# Antibody Fv design against a Nevskiaceae GIY-YIG nuclease family protein

The target was a GIY-YIG nuclease family protein from Nevskiaceae, possibly a single domain of it.

Target sequence (residues cited without a prefix): MPDSPAPAPWYVYMLECTGDLLYTGVTPDVAQRFEKHRSGRGAAFTRINPPLRVLAALACENRSAALKAEAALKKRRRPAKLAWVRENPWPT

Starting Fv (heavy chain H: and light chain L:, each numbered sequentially): VH: EVKLVESGGGLVKPGGSLKLSCAASGFNFSEYAMSWVRQTPEKRLEWVATIIDPYNVSYSLDSVKGRFTFFRDNARNTLYLQMSSLRSEDTAMYFCSRYDDIIDKSYWGQGTLVTVSS VL: DVLMTQTPLSLPVGLGDQASISCRSSQSLLDDDGNNQLEWYLQKPGQSPKLLIYKDSNRASGVPDRFSGSGSGTDFTLKISRVEAEDLGVYYCFQHVRTRSTFGGGTKLEIK

All structures and binding outcomes described here were computed predictions, not measurements.

## 1. L:p.Asp32Ser, L:p.Asp33Ser and L:p.His96Asp

In CDR-L1, L:Asp32 lay against Tyr23 and Phe45, hydrogen-bonded to the Thr24 backbone, and held Lys74 through a salt bridge and a backbone hydrogen bond. L:Asp33 also touched Lys74, while L:His96 in CDR-L3 rested on Arg77.

Predicted binding was weaker than for the starting design, which remained the current lead. The candidate could not be placed reliably. Removing negative charge beside Lys74 may have hurt, but the replacements were not separated.

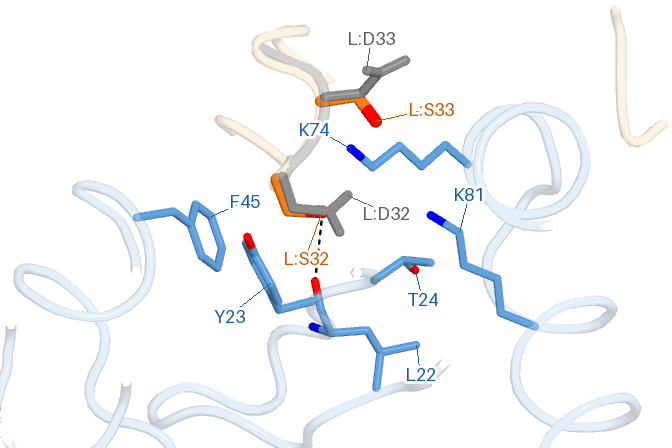
L:p.Asp32Ser and L:p.Asp33Ser near Tyr23, Thr24, Phe45 and Lys74, with old side chains gray, new ones orange and target residues blue. Only one of the repeated predictions is pictured each time, with dashes for its possible hydrogen bonds; some don't hold up in repeat predictions, and the text doesn't count them.

## 2. H:p.Asp100Thr and H:p.Asp101Gly

In CDR-H3, H:Asp100 only grazed Arg77, whereas H:Asp101 lay against Arg76 and formed a salt bridge with it.

The predicted effect was negative, and the pair was dropped. No dependable binding arrangement emerged. This arginine-bearing target loop plausibly favored acidic partners, although either replacement could have been responsible.

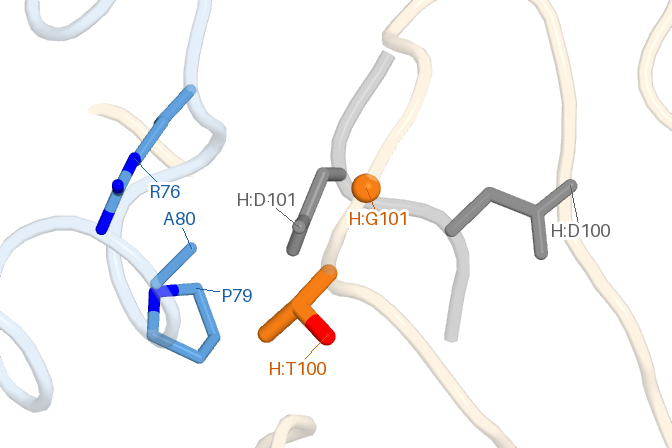
H:p.Asp100Thr and H:p.Asp101Gly with Arg76, Pro79 and Ala80.

## 3. H:p.Val57Tyr and L:p.Ser101Glu

Neither H:Val57 in CDR-H2 nor L:Ser101 in CDR-L3 had a lasting contact with the target.

The modelled interface improved, and this candidate became the current lead. H:Tyr57 reached helical Arg86, which H:Asn56 no longer packed against, and L:Val97 gained contact with Leu21. L:Glu101 found no stable partner. An aromatic ring suits arginine's flat guanidinium group, but the added negative charge might also have helped near this basic surface.

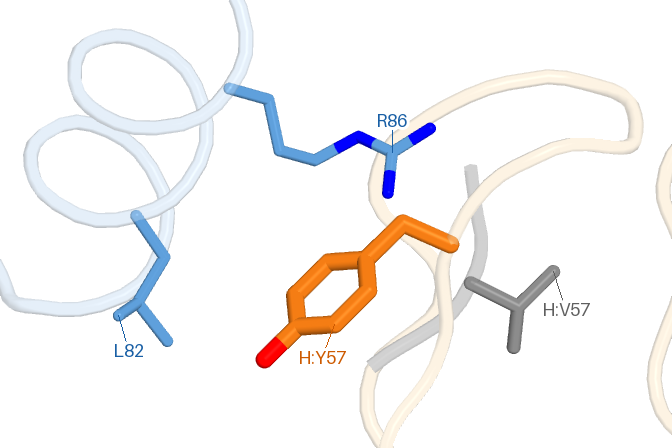
H:p.Val57Tyr with Leu82 and Arg86.

## 4. L:p.Arg98Lys

L:Arg98 in CDR-L3 hydrogen-bonded to the Gly19 backbone and leaned on Leu21 in the adjoining strand.

The replacement was predicted to be harmful and was not kept. The Fv's position became uncertain. Since lysine preserved the charge, arginine's reach and broader hydrogen-bonding head probably mattered.

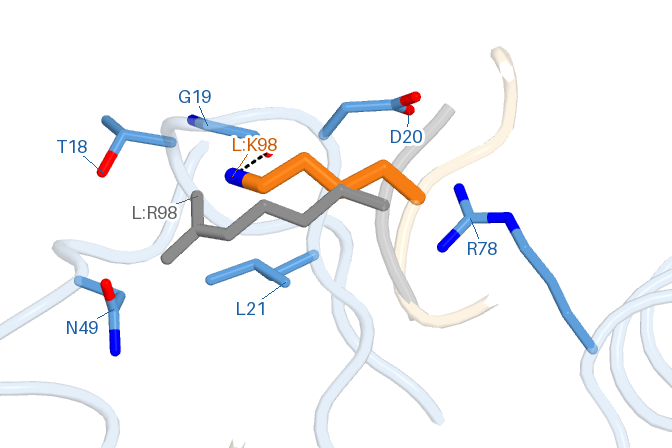
L:p.Arg98Lys with Gly19, Asp20, Leu21 and Arg78.

## 5. H:p.Asp100Tyr

In the current lead, the backbone of H:Asp100 hydrogen-bonded to Arg77.

The modelled interface deteriorated, so aspartate stayed. H:Tyr100 merely brushed Arg77, and H:Asp101 lost a contact with Ala80. The ring apparently offered little in exchange for the negative charge and may have disturbed CDR-H3.

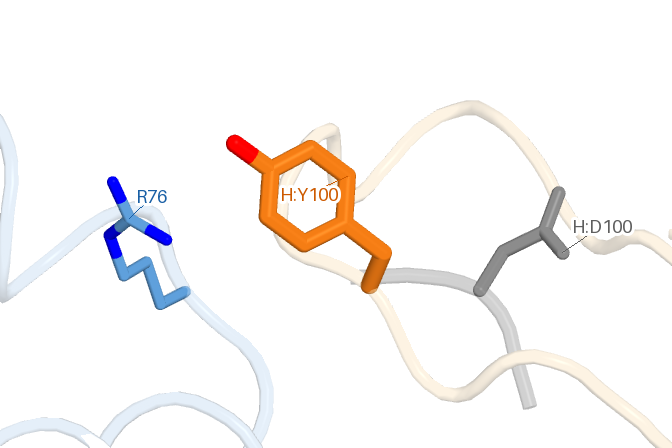
H:p.Asp100Tyr with Arg76.

## 6. H:p.Asn56Trp

H:Asn56 in CDR-H2 had originally touched Arg86 but had no persistent target contact in the current lead.

Predicted binding was much weaker, and the candidate was set aside. No credible complex was obtained. Lost contacts could not explain this; tryptophan may have crowded the nearby target helix or distorted CDR-H2.

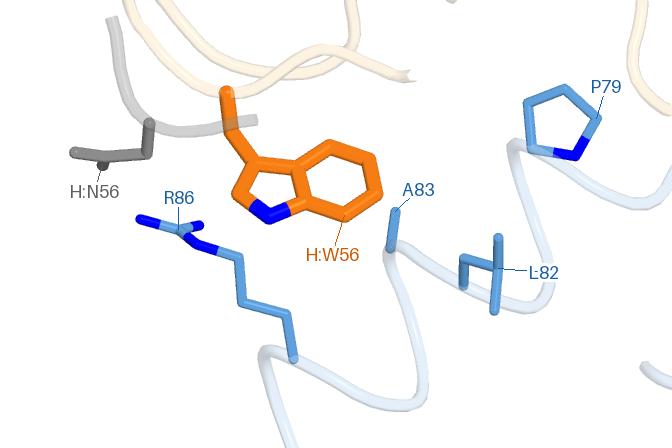
H:p.Asn56Trp with Pro79, Leu82, Ala83 and Arg86.

## 7. H:p.Tyr57Trp and L:p.Val97Ala

H:Tyr57 rested on Arg86. L:Val97 packed against Leu21, with its backbone hydrogen-bonded to Arg78.

Together the replacements had a negative predicted effect, and neither was retained. H:Trp57 still met Arg86, but L:Ala97 only skimmed Asp20, Leu21 and Arg78. H:Ile52 left Pro79, H:Asp101 left Ala80, and L:Asp32 lost its backbone bond to Lys74. Shrinking the valine could have loosened the fit, though tryptophan's part was unresolved.

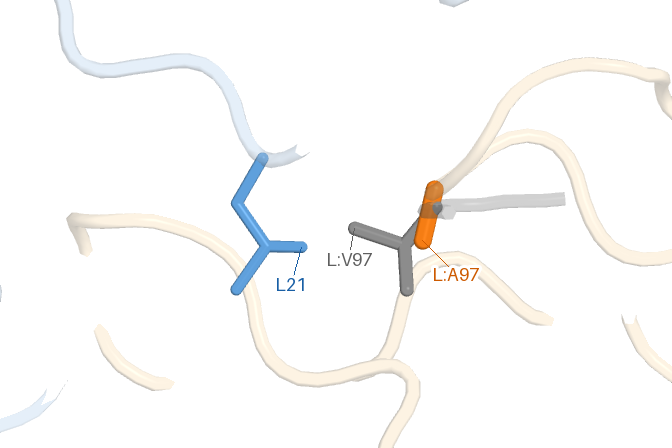
L:p.Val97Ala with Leu21.

## 8. H:p.Ile103Thr

H:Ile103 in CDR-H3 lay against Arg77.

This candidate was predicted to bind more weakly, leaving the current lead unchanged. H:Thr103 still touched Arg77 and H:Ile52 gained Leu82, but H:Asp100 lost its backbone bond to Arg77 and H:Asp101 slipped off Ala80. The larger, nonpolar isoleucine perhaps supported the loop's shape better.

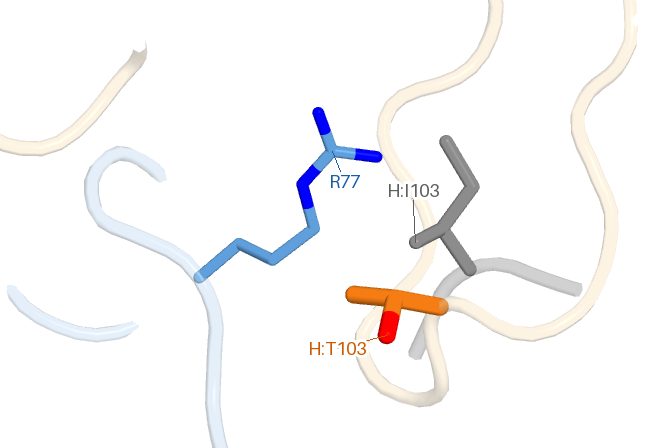
H:p.Ile103Thr with Arg77.

## 9. L:p.Asp32Ser

Here L:Asp32 alone was replaced. It packed against Tyr23 and Phe45 and made polar bonds to Thr24 and Lys74.

The modelled interface deteriorated, and aspartate was kept. L:Ser32 preserved the aromatic contacts but none of the polar bonds. L:Asp33 took over the salt bridge to Lys74, while H:Asp101 lost Ala80. A neighboring charge evidently could not substitute for a well-positioned carboxylate.

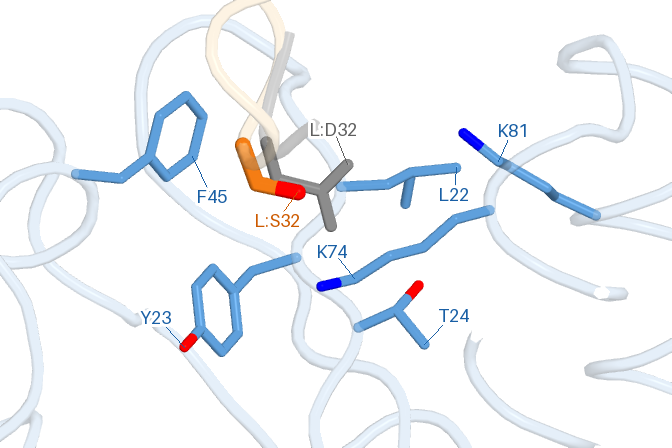
L:p.Asp32Ser with Tyr23, Thr24, Phe45 and Lys74.

## 10. L:p.Gln27Arg

L:Gln27 in CDR-L1 made only glancing contact with Gly19.

The replacement was predicted to be harmless but brought no clear gain, so it was not adopted. L:Arg27 was similarly marginal, suggesting that this position lay at the tolerant rim of the interface.

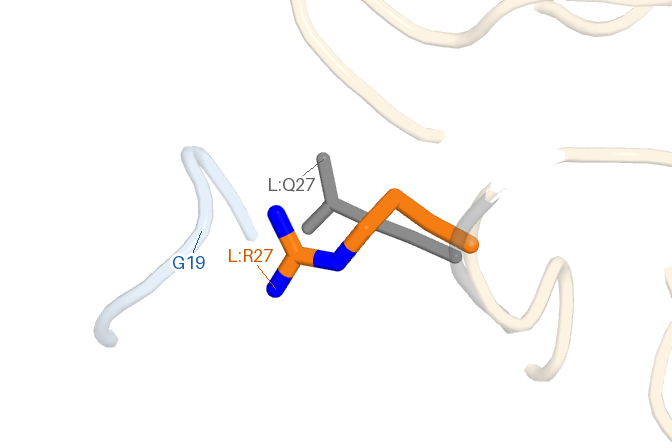
L:p.Gln27Arg with Gly19.

## 11. H:p.Asn56Asp, H:p.Tyr57Ile and L:p.Asp32Glu

H:Asn56 had no regular partner, H:Tyr57 lay on Arg86, and L:Asp32 engaged Tyr23, Thr24, Phe45 and Lys74.

Predicted binding was weaker, and the current lead stood. H:Asp56 formed a salt bridge with Arg86, which H:Ile57 scarcely reached. L:Glu32 kept the aromatic contacts and bonded to Thr24, but only packed against Lys74. The backbones of H:Ile103 and H:Lys105 gained bonds to Arg77, while H:Asp101 lost its Arg77 bond and Ala80 contact. H:Ile52 shifted from Pro79 to Leu82. Losing the ring or lengthening the acid may have outweighed the new bonds.

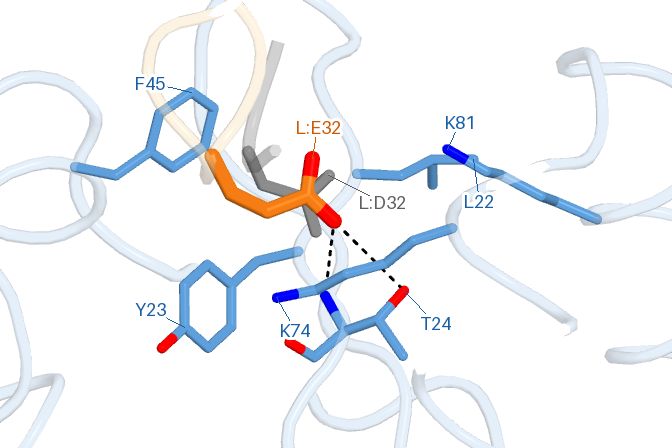
L:p.Asp32Glu with Tyr23, Thr24, Phe45 and Lys74.

## 12. H:p.Asn56Tyr and L:p.Asp32Tyr

H:Asn56 lacked a consistent target contact, whereas L:Asp32 sat against Tyr23 and Phe45, bonded to Thr24 and Lys74.

The predicted effect was strongly negative, and both were discarded. The Fv had no well-defined placement. Either ring could have been too bulky: tryptophan had already fared poorly at H:56, and tyrosine at L:32 also removed the carboxylate.

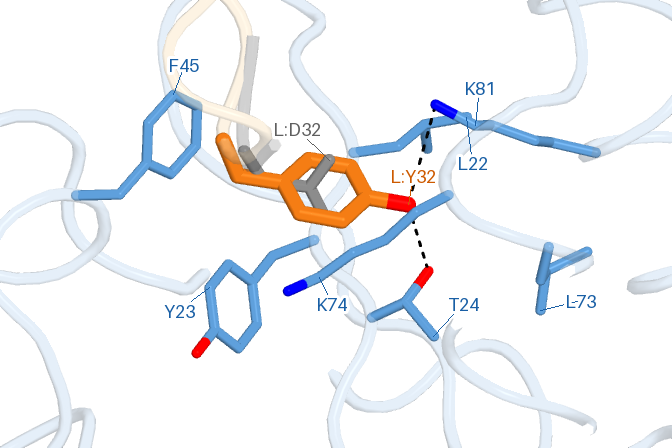
L:p.Asp32Tyr with Tyr23, Thr24, Phe45, Lys74 and Lys81.

## 13. H:p.Asp101Val

H:Asp101 touched Arg76 and Ala80, formed a salt bridge with Arg76, and hydrogen-bonded to the Arg77 backbone.

This single replacement was predicted to be very harmful and was rejected. The binding geometry was left unresolved. Valine, like glycine earlier, offered neither charge nor side-chain hydrogen bonding, which this polar site probably required.

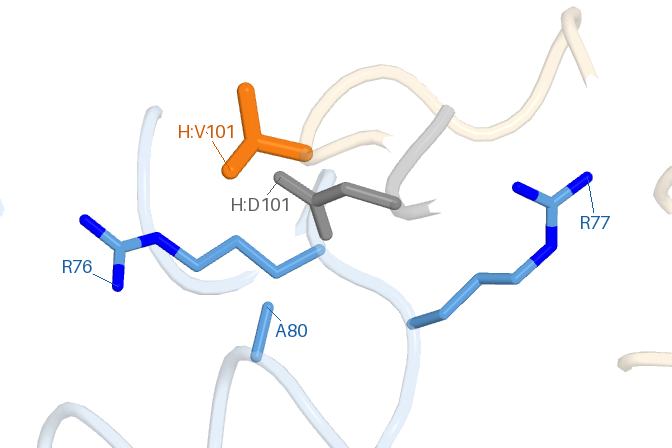
H:p.Asp101Val with Arg76, Arg77 and Ala80.

## 14. H:p.Tyr55Gln

H:Tyr55 in CDR-H2 made no sustained contact with the target.

Predicted binding was stronger, making this candidate the current lead. H:Gln55 also stayed clear of the target. Elsewhere, L:His96 gained a hydrogen bond to Arg77 and H:Asp101 lost Ala80, so that small contact appeared dispensable. The contacts gave no direct explanation for the gain; an effect on loop conformation was possible.

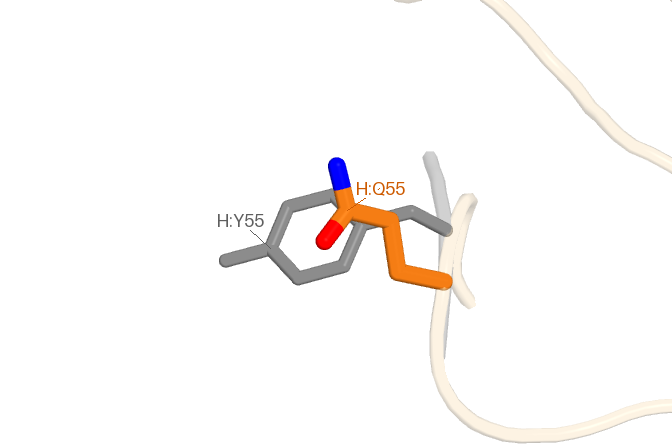
H:p.Tyr55Gln, with no target residue close enough to be drawn.

## 15. H:p.Asp100Tyr

This replacement was tried again on the current lead, where H:Asp100 only brushed Arg77.

Once more the predicted effect was negative, and aspartate remained. H:Tyr100 hardly met Arg77, and H:Ile103 lost contact with it. With no backbone bond to lose this time, altered charge or loop shape better explained both tyrosine results.

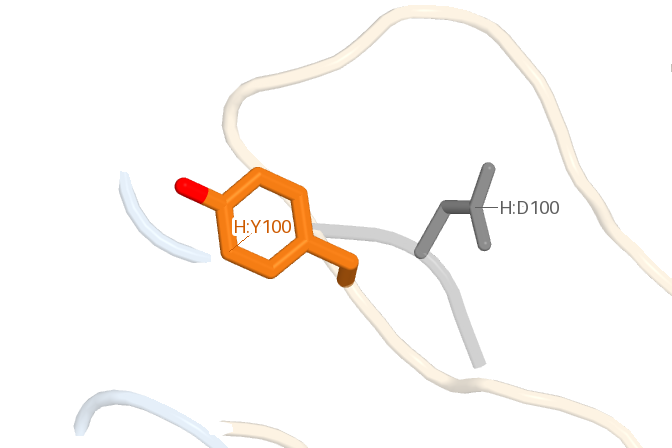
H:p.Asp100Tyr, with no target residue near enough to appear.

## 16. H:p.Ala33Pro, H:p.Tyr57Phe and L:p.His96Val

H:Ala33 in CDR-H1 touched Pro79, and H:Tyr57 now rested on Leu82. L:His96 packed against Arg77 and hydrogen-bonded to it.

The modelled interface improved greatly, and all three were carried forward. H:Pro33 stayed on Pro79, H:Phe57 lay on Arg86, and L:Val96 contacted both Arg77 and Pro79. L:Lys55 gained a hydrogen bond to the Lys75 backbone. H:Tyr99 left Pro79, H:Ile103 left Arg77, and H:Asp101 lost its salt bridge to Arg76. A snugger nonpolar enclosure of Pro79 may have outweighed those losses, but no replacement could be credited individually.

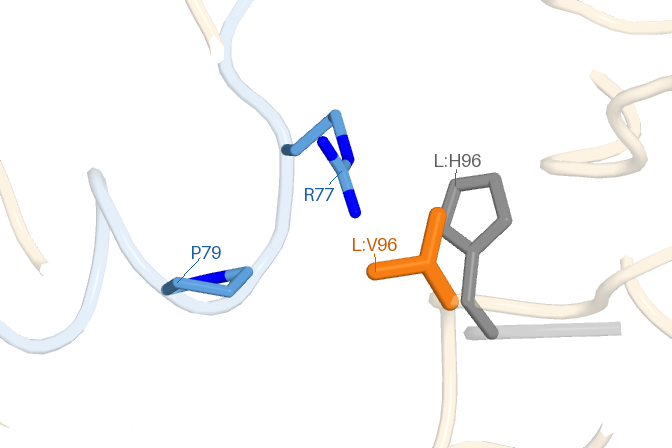
L:p.His96Val with Arg77 and Pro79.

## Final design and what the target favored

Candidate 16 was the best overall, with a confidently modelled interface and far stronger predicted binding than the start. It carried H:p.Ala33Pro, H:p.Tyr55Gln, H:p.Val57Phe, L:p.His96Val and L:p.Ser101Glu.

Final sequence: VH: EVKLVESGGGLVKPGGSLKLSCAASGFNFSEYPMSWVRQTPEKRLEWVATIIDPQNFSYSLDSVKGRFTFFRDNARNTLYLQMSSLRSEDTAMYFCSRYDDIIDKSYWGQGTLVTVSS VL: DVLMTQTPLSLPVGLGDQASISCRSSQSLLDDDGNNQLEWYLQKPGQSPKLLIYKDSNRASGVPDRFSGSGSGTDFTLKISRVEAEDLGVYYCFQVVRTRETFGGGTKLEIK

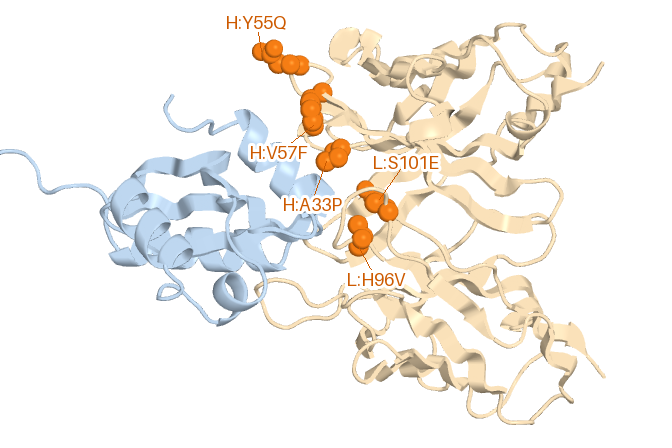
The final complex, with the target pale blue, the binder pale orange and side chains differing from the start as orange spheres.

The predictions favored short acidic side chains facing the target's basic stretch. L:Asp32 sat against Tyr23, Phe45 and Lys74 and bonded to Thr24, with Lys81 as its final salt-bridge partner. H:Asp101 met Arg76 and the Arg77 backbone, and H:Asp100 was preferred despite little direct contact. L:Glu39 paired with Arg77, though it was never varied.

Along the helix, the best model used largely nonpolar packing: H:Pro33, H:Thr50, H:Ile52 and L:Val96 around Pro79, H:Tyr59 on Leu82, and an aromatic ring at H:57 against Arg86. Beside Leu21, the predictions favored arginine at L:98, bonded to the Gly19 backbone, and probably valine at L:97.

They argued against removing the acids at L:32, H:100 or H:101, placing large rings at H:56, substituting lysine at L:98, or trading H:Ile103 for threonine.